The target was a DUF3244 domain-containing protein from Bacteroidaceae. Its binding site combined an exposed β-strand edge, the neighbouring sheet surface and a largely hydrophobic helix near the N-terminus.

Target sequence: MKTKLITLLCVLMSISFCFAQSKDEIEMIKVIKQEGNVVPSSLMEEPRAFLHQPWLSVSLPESKEAVISVQNQLNGRIVYQQAYFHVQGMMIDLSGMPAGTYQLRIEMDGTVYTGTFRL

Starting design, a 63-residue minibinder: DKVLETFAFHYRGKQYEVRIEEDENGFLYISIFDEDGNRLYRLRIDADDSFEDILEAVVDALQ

Predicted complex (target, then binder):
């Protein structure tokens, strides 16, 4: 029983330890969606994102539906867009994408979060 | 078989689902599914495996 809990913690800790401590965390800004649904921010459970090239990692506070998109800010092209169902996170391989500034957009629970990162 | 955690995994333009599973004997596995729900691989992991080692094993399995 404790071994199972320790293994799960090690996987979660490794993700957080590897990305957050190396300052690879993308600063996510909450964007007020239509109708001003501001209350959800008080629930404190927000998505987190990390860039460890070529991997973009997103951690959701719980198993949720989310739409993830990545846009090249130089030319406005959406280079990645996917809806996810019932996952706690995702790992996205960004290899092959040109160097530049990109915007990560996470939409969940009617709230939009955005962050900027560079490849 | 018990699913402990589920991740989405996008690699080389394809979408996968990765599940951390535990069998009835307490052994831990990572199962990789394609977007149609077919199990492509099942990899045994240890509690001491690092995230980087696990990621490398998944990438190696998928090429």
């Amino acid at each position: 029983m404790k071994t199972k809990l320790i293994t799960l913690l090690c996987v979660l800790m490794s993700i957080s330890f590897c990305f957050a401590q190396s300052k690879d965390e993308i600063e996510m800004i909450k964007v007020i969606k239509q109708e001003g649904n501001v209350v959800p921010s008080s629930l404190m459970e927000e998505p987190r994102a990390f860039l460890h090239q070529p991997w973009l990692s997103v951690s959701l506070p719980e198993s949720k539906e989310a739409v993830i998109s990545v846009q090249n800010q130089l030319n406005g092209r959406i280079v990645y867009q996917q809806a996810y169902f019932h996952v706690q996170g995702m790992m996205i391989d960004l290899s092959g994408m040109p160097a530049g500034t990109y915007q990560l957009r996470i939409e969940m629970d009617g709230t939009v979060y955005t962050g900027t990162f560079r490849l | 078989d018990k699913v402990l955690e589920t991740f989405a995994f996008h690699y080389r333009g394809k979408q996968y689902e990765v599940r951390i599973e535990e069998d009835e004997n307490g052994f831990l596995y990572i199962s990789i599914f394609d977007e149609d729900g077919n199990r492509l691989y099942r990899l045994r992991i240890d509690a001491d495996d690092s995230f980087e080692d696990i990621l490398e094993a998944v990438v190696d399995a998928l090429q």

The binder's first strand paired with the target's backbone from Gln88 to Asp93, while its helix rested against target Ile15, Phe19, Trp55 and Met91. Each round made replacements in the running best, initially this design, and was compared with it. All structures and effects on binding were computed, from a prediction model's assessment of the interface, rather than measured.

## Round 1: F9Y and I20V

Binder Phe9 lay against target Trp55 and Met91, while binder Ile20 had no consistent contact. Replacing both was predicted to impair binding severely, and no reliable complex emerged. Tyrosine's hydroxyl may have been costly to bury in this nonpolar patch, though I20V could also have weakened the binder's fold.

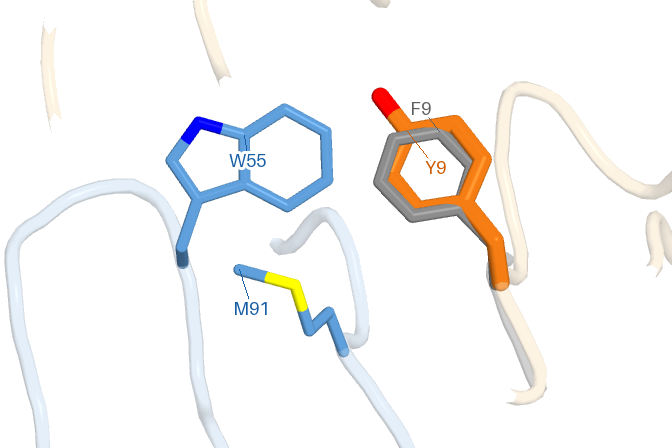
F9Y near target Trp55 and Met91, with the old side chain gray, the new one orange and target residues blue. In every panel, a dashed line is a polar contact in that particular model; the text follows the consensus of the predictions, so the two can differ.

## Round 2: E5P, F7H and E22A

Binder Glu5 touched target Gln88, binder Phe7 met target Ile15 and Gly89, and binder Glu22 had no regular partner. Predicted affinity fell, and the binder's placement became uncertain. Proline may have distorted the pairing strand, or histidine may have been too polar beside the target helix.

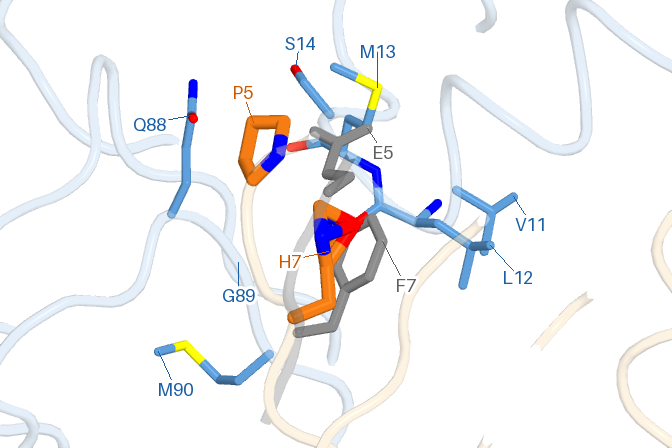
F7H and E5P near target Val11 to Ser14 and Gln88 to Met90.

## Round 3: L4A and E5I

Binder Leu4 only grazed target Gln88, which binder Glu5 also contacted. Predicted affinity was essentially unchanged, so the starting design stayed. Ala4 now met target Leu8 and Ile5 met target Leu12, but these hydrophobic contacts with the helix brought no evident net benefit.

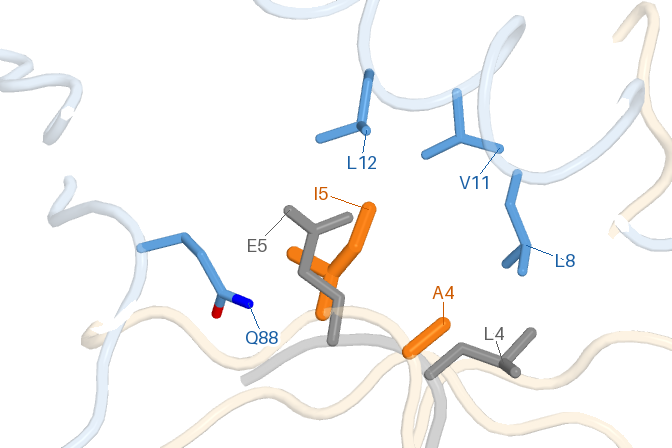
E5I and L4A near target Leu8, Val11, Leu12 and Gln88.

## Round 4: E5D and E22V

These replacements shortened binder Glu5, beside target Gln88, and removed the charge of binder Glu22, which had no steady contact. The variant was predicted to bind worse and could not be placed reliably. Aspartate's low preference for β-strands was a possible cause, though not separable from E22V.

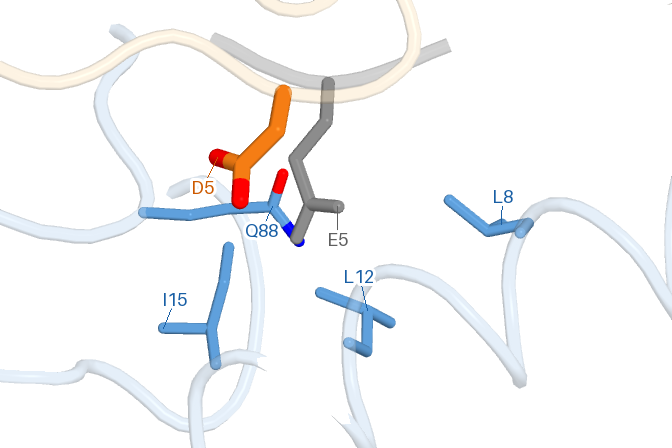
E5D near target Leu8, Leu12, Ile15 and Gln88.

## Round 5: A8F and Q15H

Binder Ala8 sat against target Tyr84 and Met90, with backbone hydrogen bonds to Gly89 and Met91. Binder Gln15 hydrogen-bonded to target Tyr80 and Tyr84 and touched Gln82. The pair was predicted to diminish binding, leaving no trustworthy structure. A phenyl ring may have been too large for alanine's space in the middle of the paired strand.

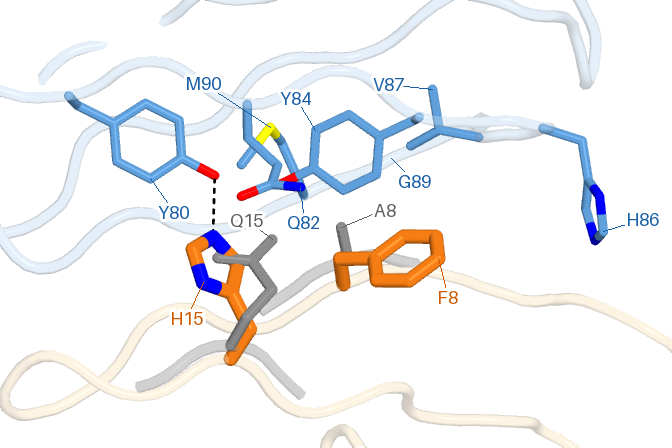
A8F and Q15H near target Tyr80, Gln82, Tyr84 and Met90.

## Round 6: T6H and A47L

Binder Thr6 hydrogen-bonded through its backbone to target Gln88, whereas binder Ala47 lay in a loop without lasting target contact. Predicted affinity decreased. With no dependable model of the complex, neither replacement could be singled out.

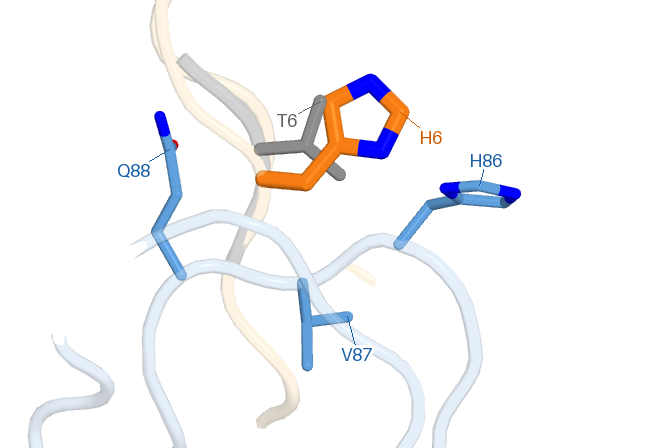
T6H near target His86, Val87 and Gln88.

## Round 7: F7L and F9M

Both replacements removed aromatic rings from the binder's pairing strand: Phe7 had touched target Ile15 and Gly89, and Phe9 target Trp55 and Met91. Together they were predicted to improve binding, and the variant became the running best.

Leu7 settled against target Gln88, Gly89 and Met91, and Met9 kept its predecessor's partners, although binder Leu55 lost contact with target Met91. Slimmer, more flexible hydrophobic side chains may have let the strands fit together more comfortably.

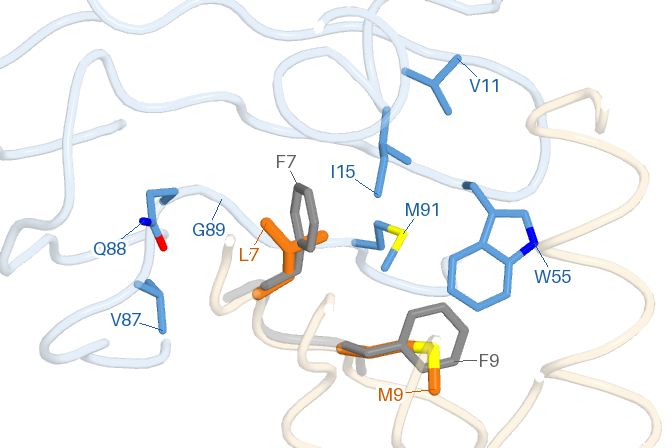
F7L and F9M near target Ile15, Trp55, Gln88, Gly89 and Met91.

## Round 8: E5M, T6H and E52P

In the running best, binder Glu5 touched target Leu12, and binder Thr6 bonded to target Gln88. Glu52, in the binder's helix, met target Phe19 and hydrogen-bonded to target His52. Predicted affinity rose, and all three replacements were carried forward.

Met5 lay against target Gln88, His6 preserved the backbone bonds, and Pro52 touched target His52. Binder Ala8 and Leu28 lost target Met90 and Leu8, respectively. Removing two charges beside a largely nonpolar surface may have helped. T6H had also appeared in round 6, so its effect there could not be assumed from this result.

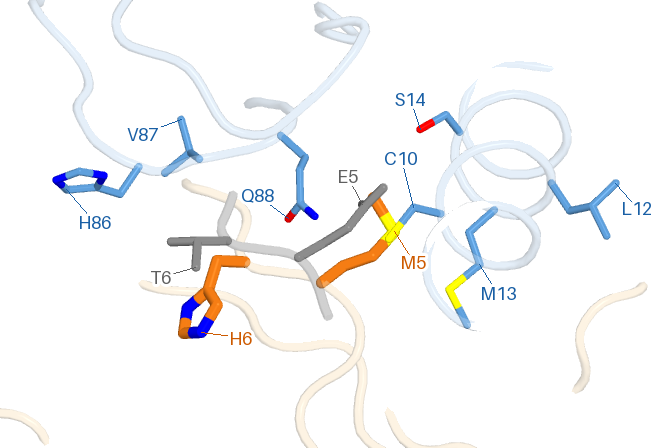
E5M and T6H near target Leu12, His86, Val87 and Gln88.

## Round 9: L4M, H10T and L55R

Binder Leu4 skimmed target Gln88. Binder His10 lay against target Tyr80 and Ile92, with backbone bonds to Met91 and Asp93, and binder Leu55 now touched both target Trp55 and Met91. Predicted affinity fell sharply.

The binder shifted. Met4 reached target Leu8, and Thr10 lost target Ile92 and the backbone pairing with Asp93, despite retaining a hydrogen bond there. Arg55 kept leucine's partners, probably placing a charge in hydrophobic surroundings. A new salt bridge from binder Glu22 to target Lys4 did not compensate.

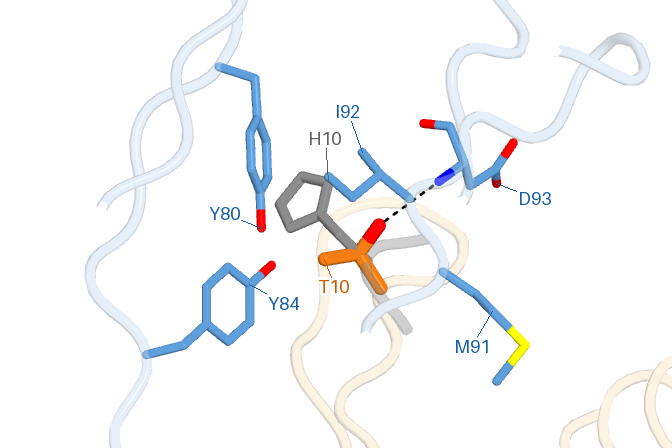
H10T near target Tyr80, Tyr84, Met91, Ile92 and Asp93.

## Round 10: H10N and S50D

Binder His10 was again replaced at its site against target Tyr80 and Ile92, along with binder Ser50, a loop residue with no regular contact. The variant was predicted to bind about as well and was not adopted. Asn10 kept both partners and the backbone bonds, suggesting that the ring was dispensable. Asp50 stayed clear of the target.

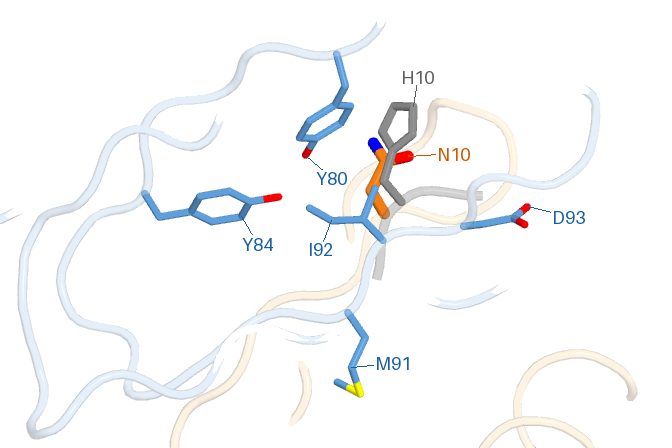
H10N near target Tyr80, Met91, Ile92 and Asp93.

## Round 11: L4F and F51R

Binder Leu4 brushed target Gln88, while Phe51 in the binder's helix rested on target Phe17 and Met91. These replacements were predicted to impair binding.

In a shifted complex, Phe4 met target Leu8, and Arg51 only grazed target Cys10, Met13, Ser14 and Phe17. Exchanging a hydrophobic ring for a charge probably cost more than new contacts elsewhere on the target helix returned.

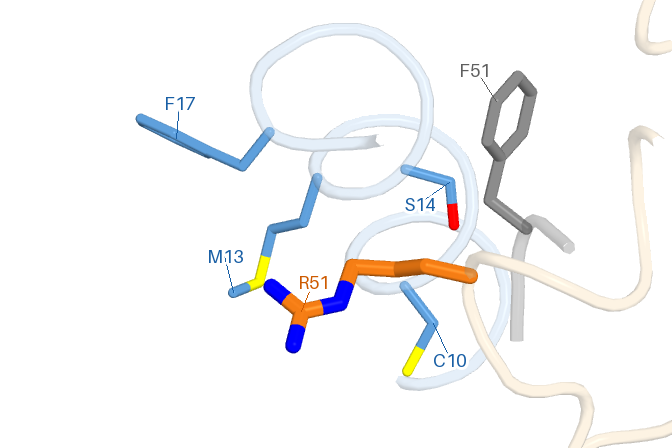
F51R near target Cys10, Met13, Ser14 and Phe17, with the old binder laid onto the new pose.

## Round 12: H10N and Q15N

Binder His10 contacted target Tyr80 and Ile92, and binder Gln15 hydrogen-bonded to that same tyrosine. Predicted affinity held steady, as did the running best. Asn10 again preserved its contacts, while the shorter Asn15 lost the hydrogen bond and just reached target Gln82. That bond therefore seemed to contribute little.

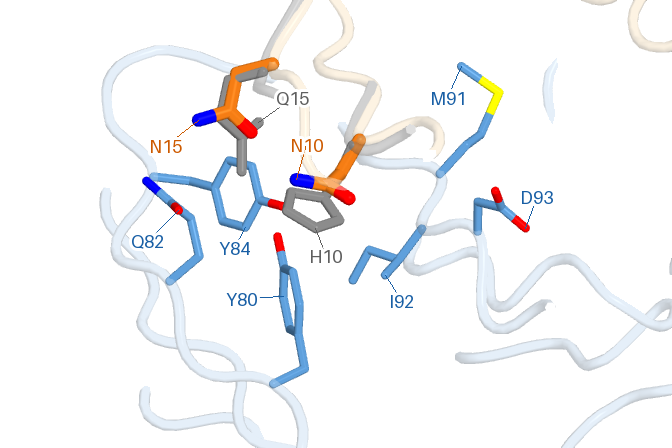
H10N and Q15N near target Tyr80, Gln82, Ile92 and Asp93.

## Round 13: L4Y and M5L

Binder Leu4 and Met5 both lay by target Gln88, the former only loosely. The resulting design was predicted to bind worse. Tyr4 touched target Leu8, and Leu5 added target Leu12 and Ile15, while binder Val18 lost target Met91. Contacts with the target helix grew overall, so they offered no clear explanation.

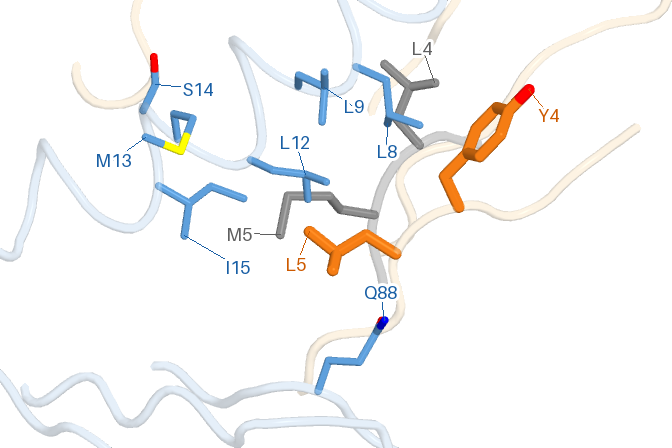
M5L and L4Y near target Leu8, Leu12, Ile15 and Gln88.

## Round 14: L4P and Q15K

Binder Leu4 had its slight contact with target Gln88, and binder Gln15 its hydrogen bond to target Tyr80. The replacements were predicted to diminish binding greatly.

The binder moved, with Pro4 still grazing target Gln88 and Lys15 bonding to target Gln82 instead. Since losing the Tyr80 bond had been tolerated in round 12, proline's backbone constraint or lysine's charge seemed the likelier cause.

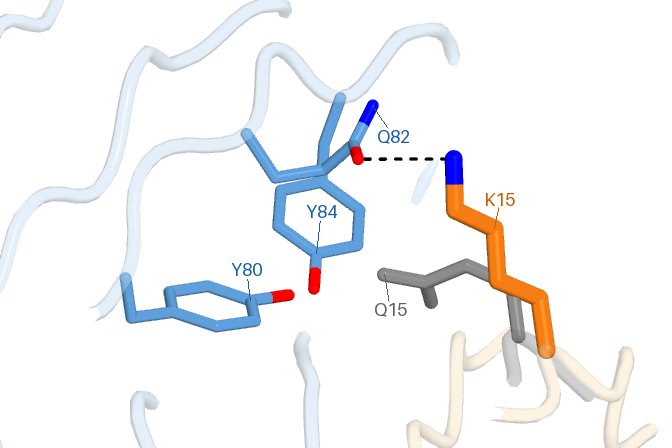
Q15K near target Tyr80, Gln82 and Tyr84.

## Round 15: H6S and E56D

Binder His6 made backbone hydrogen bonds with target Gln88, and Glu56 in the binder's helix had no persistent contact. Predicted affinity decreased steeply. Ser6 kept those bonds and Asp56 remained off the target, so the contacts did not account for the loss. Aspartate is a poorer helix former than glutamate, which might have mattered.

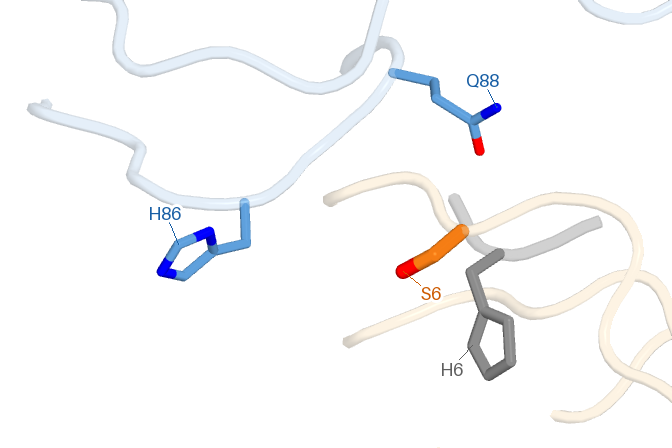
H6S near target His86 and Gln88.

## Round 16: H6V and H10P

Both positions secured the strand pairing, binder His6 at target Gln88 and binder His10 at target Met91 and Asp93. The variant was predicted to bind far worse, with no credible arrangement of the complex. Proline lacks the backbone NH used in pairing, making H10P a natural suspect, although H6V may have contributed.

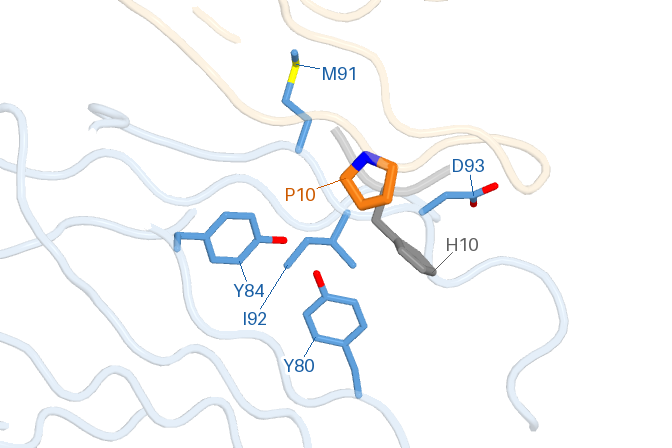
H10P near target Tyr80, Met91, Ile92 and Asp93.

## Round 17: M9L and Y11N

Binder Met9 and Tyr11 both leaned on target Trp55, with Tyr11 also touching target Asp93. Predicted affinity fell a long way, and the model could not position the binder with confidence. Small, polar asparagine probably left the tryptophan less covered, and branched leucine may have fitted less readily than methionine.

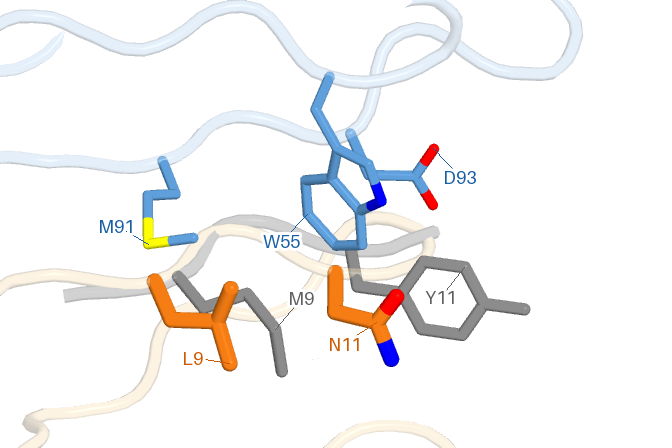
M9L and Y11N near target Trp55, Met91 and Asp93.

## Round 18: K14R and P52Y

Binder Lys14 had no steady partner, and binder Pro52 touched target His52. The pair was predicted to boost binding and entered the running best.

Arg14 remained away from the target, while Tyr52 kept target His52 and added Trp55. A larger aromatic surface against these two rings was the likeliest explanation, though P52Y was not tested alone.

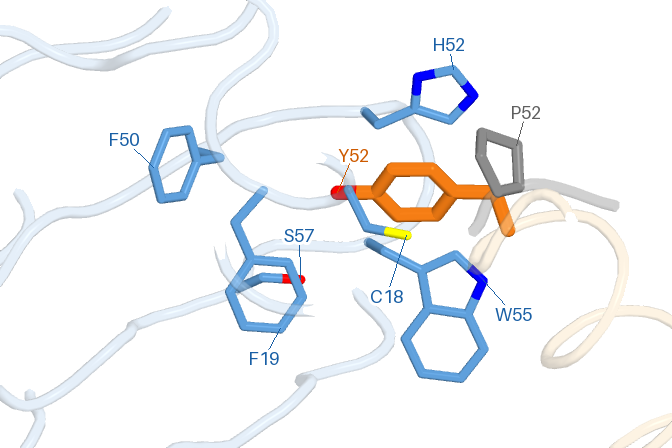
P52Y near target Cys18, Phe19, His52 and Trp55.

## Round 19: H6V and L7F

Binder His6 paired with target Gln88, and binder Leu7 lay against target Gln88, Gly89 and Met91. These replacements were predicted to impair binding heavily.

Val6 retained the backbone bonds, while Phe7 exchanged target Gln88 for Ile15. Binder Tyr52 lost target Trp55, binder Leu55 lost target Met91, and binder Lys2 approached the like-charged target Lys4. The restored ring may have nudged the binder's helix away, but H6V had also accompanied a large predicted loss in round 16.

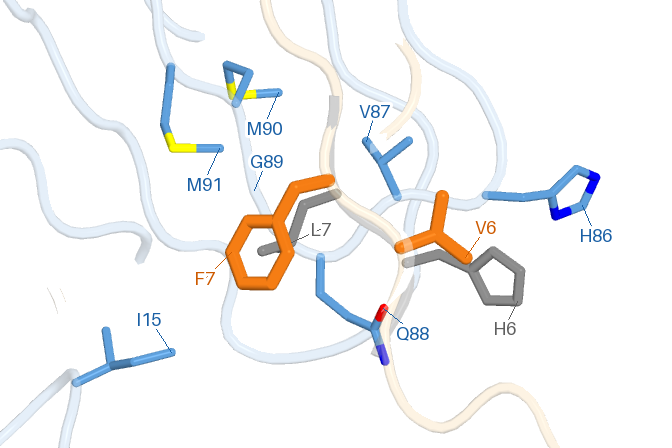
L7F and H6V near target Ile15, Gln88, Gly89 and Met91.

## The final design

The best design came from round 18 and carried E5M, T6H, F7L, F9M, K14R and E52Y relative to the start. It was predicted to bind far better than the starting design, with a confidently modelled interface.

Final sequence: DKVLMHLAMHYRGRQYEVRIEEDENGFLYISIFDEDGNRLYRLRIDADDSFYDILEAVVDALQ

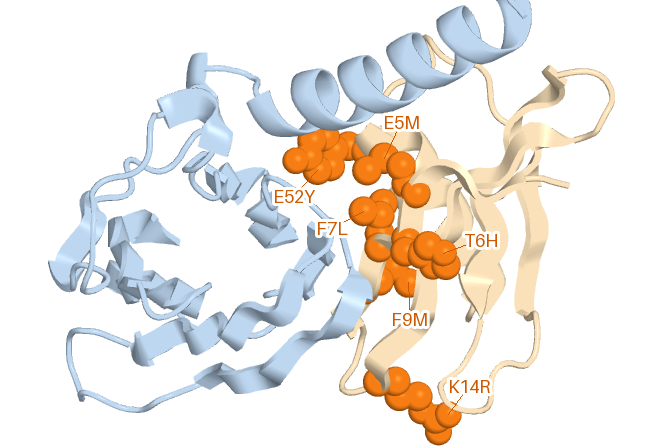
The whole final complex, with the target pale blue, the binder pale orange and side chains differing from the start as orange spheres.

## What the target wants

The predictions favored an intact binder strand, with positions 6, 8 and 10 hydrogen-bonding to the target's backbone from Gln88 to Asp93. They favored keeping histidine at 6 and small alanine at 8, while 10 accepted histidine or asparagine. Leucine at 7 and methionine at 9, adopted together, suited the surface around target Met91 and Trp55.

They also favored hydrophobic cover for target Trp55, supplied by binder Met9, Tyr11, Tyr52, Leu55 and Val59, with Tyr52 reaching target His52 as well. Binder Met5 and Phe51 provided nonpolar contact with the target helix around Ile15, although extra contacts with that helix did not reliably help.

The predictions argued against proline in the pairing strand, bulk at binder position 8, added polarity at 7, 9 or 11, and arginine at 51 or 55. Because every replacement came with others, these preferences remained inferences.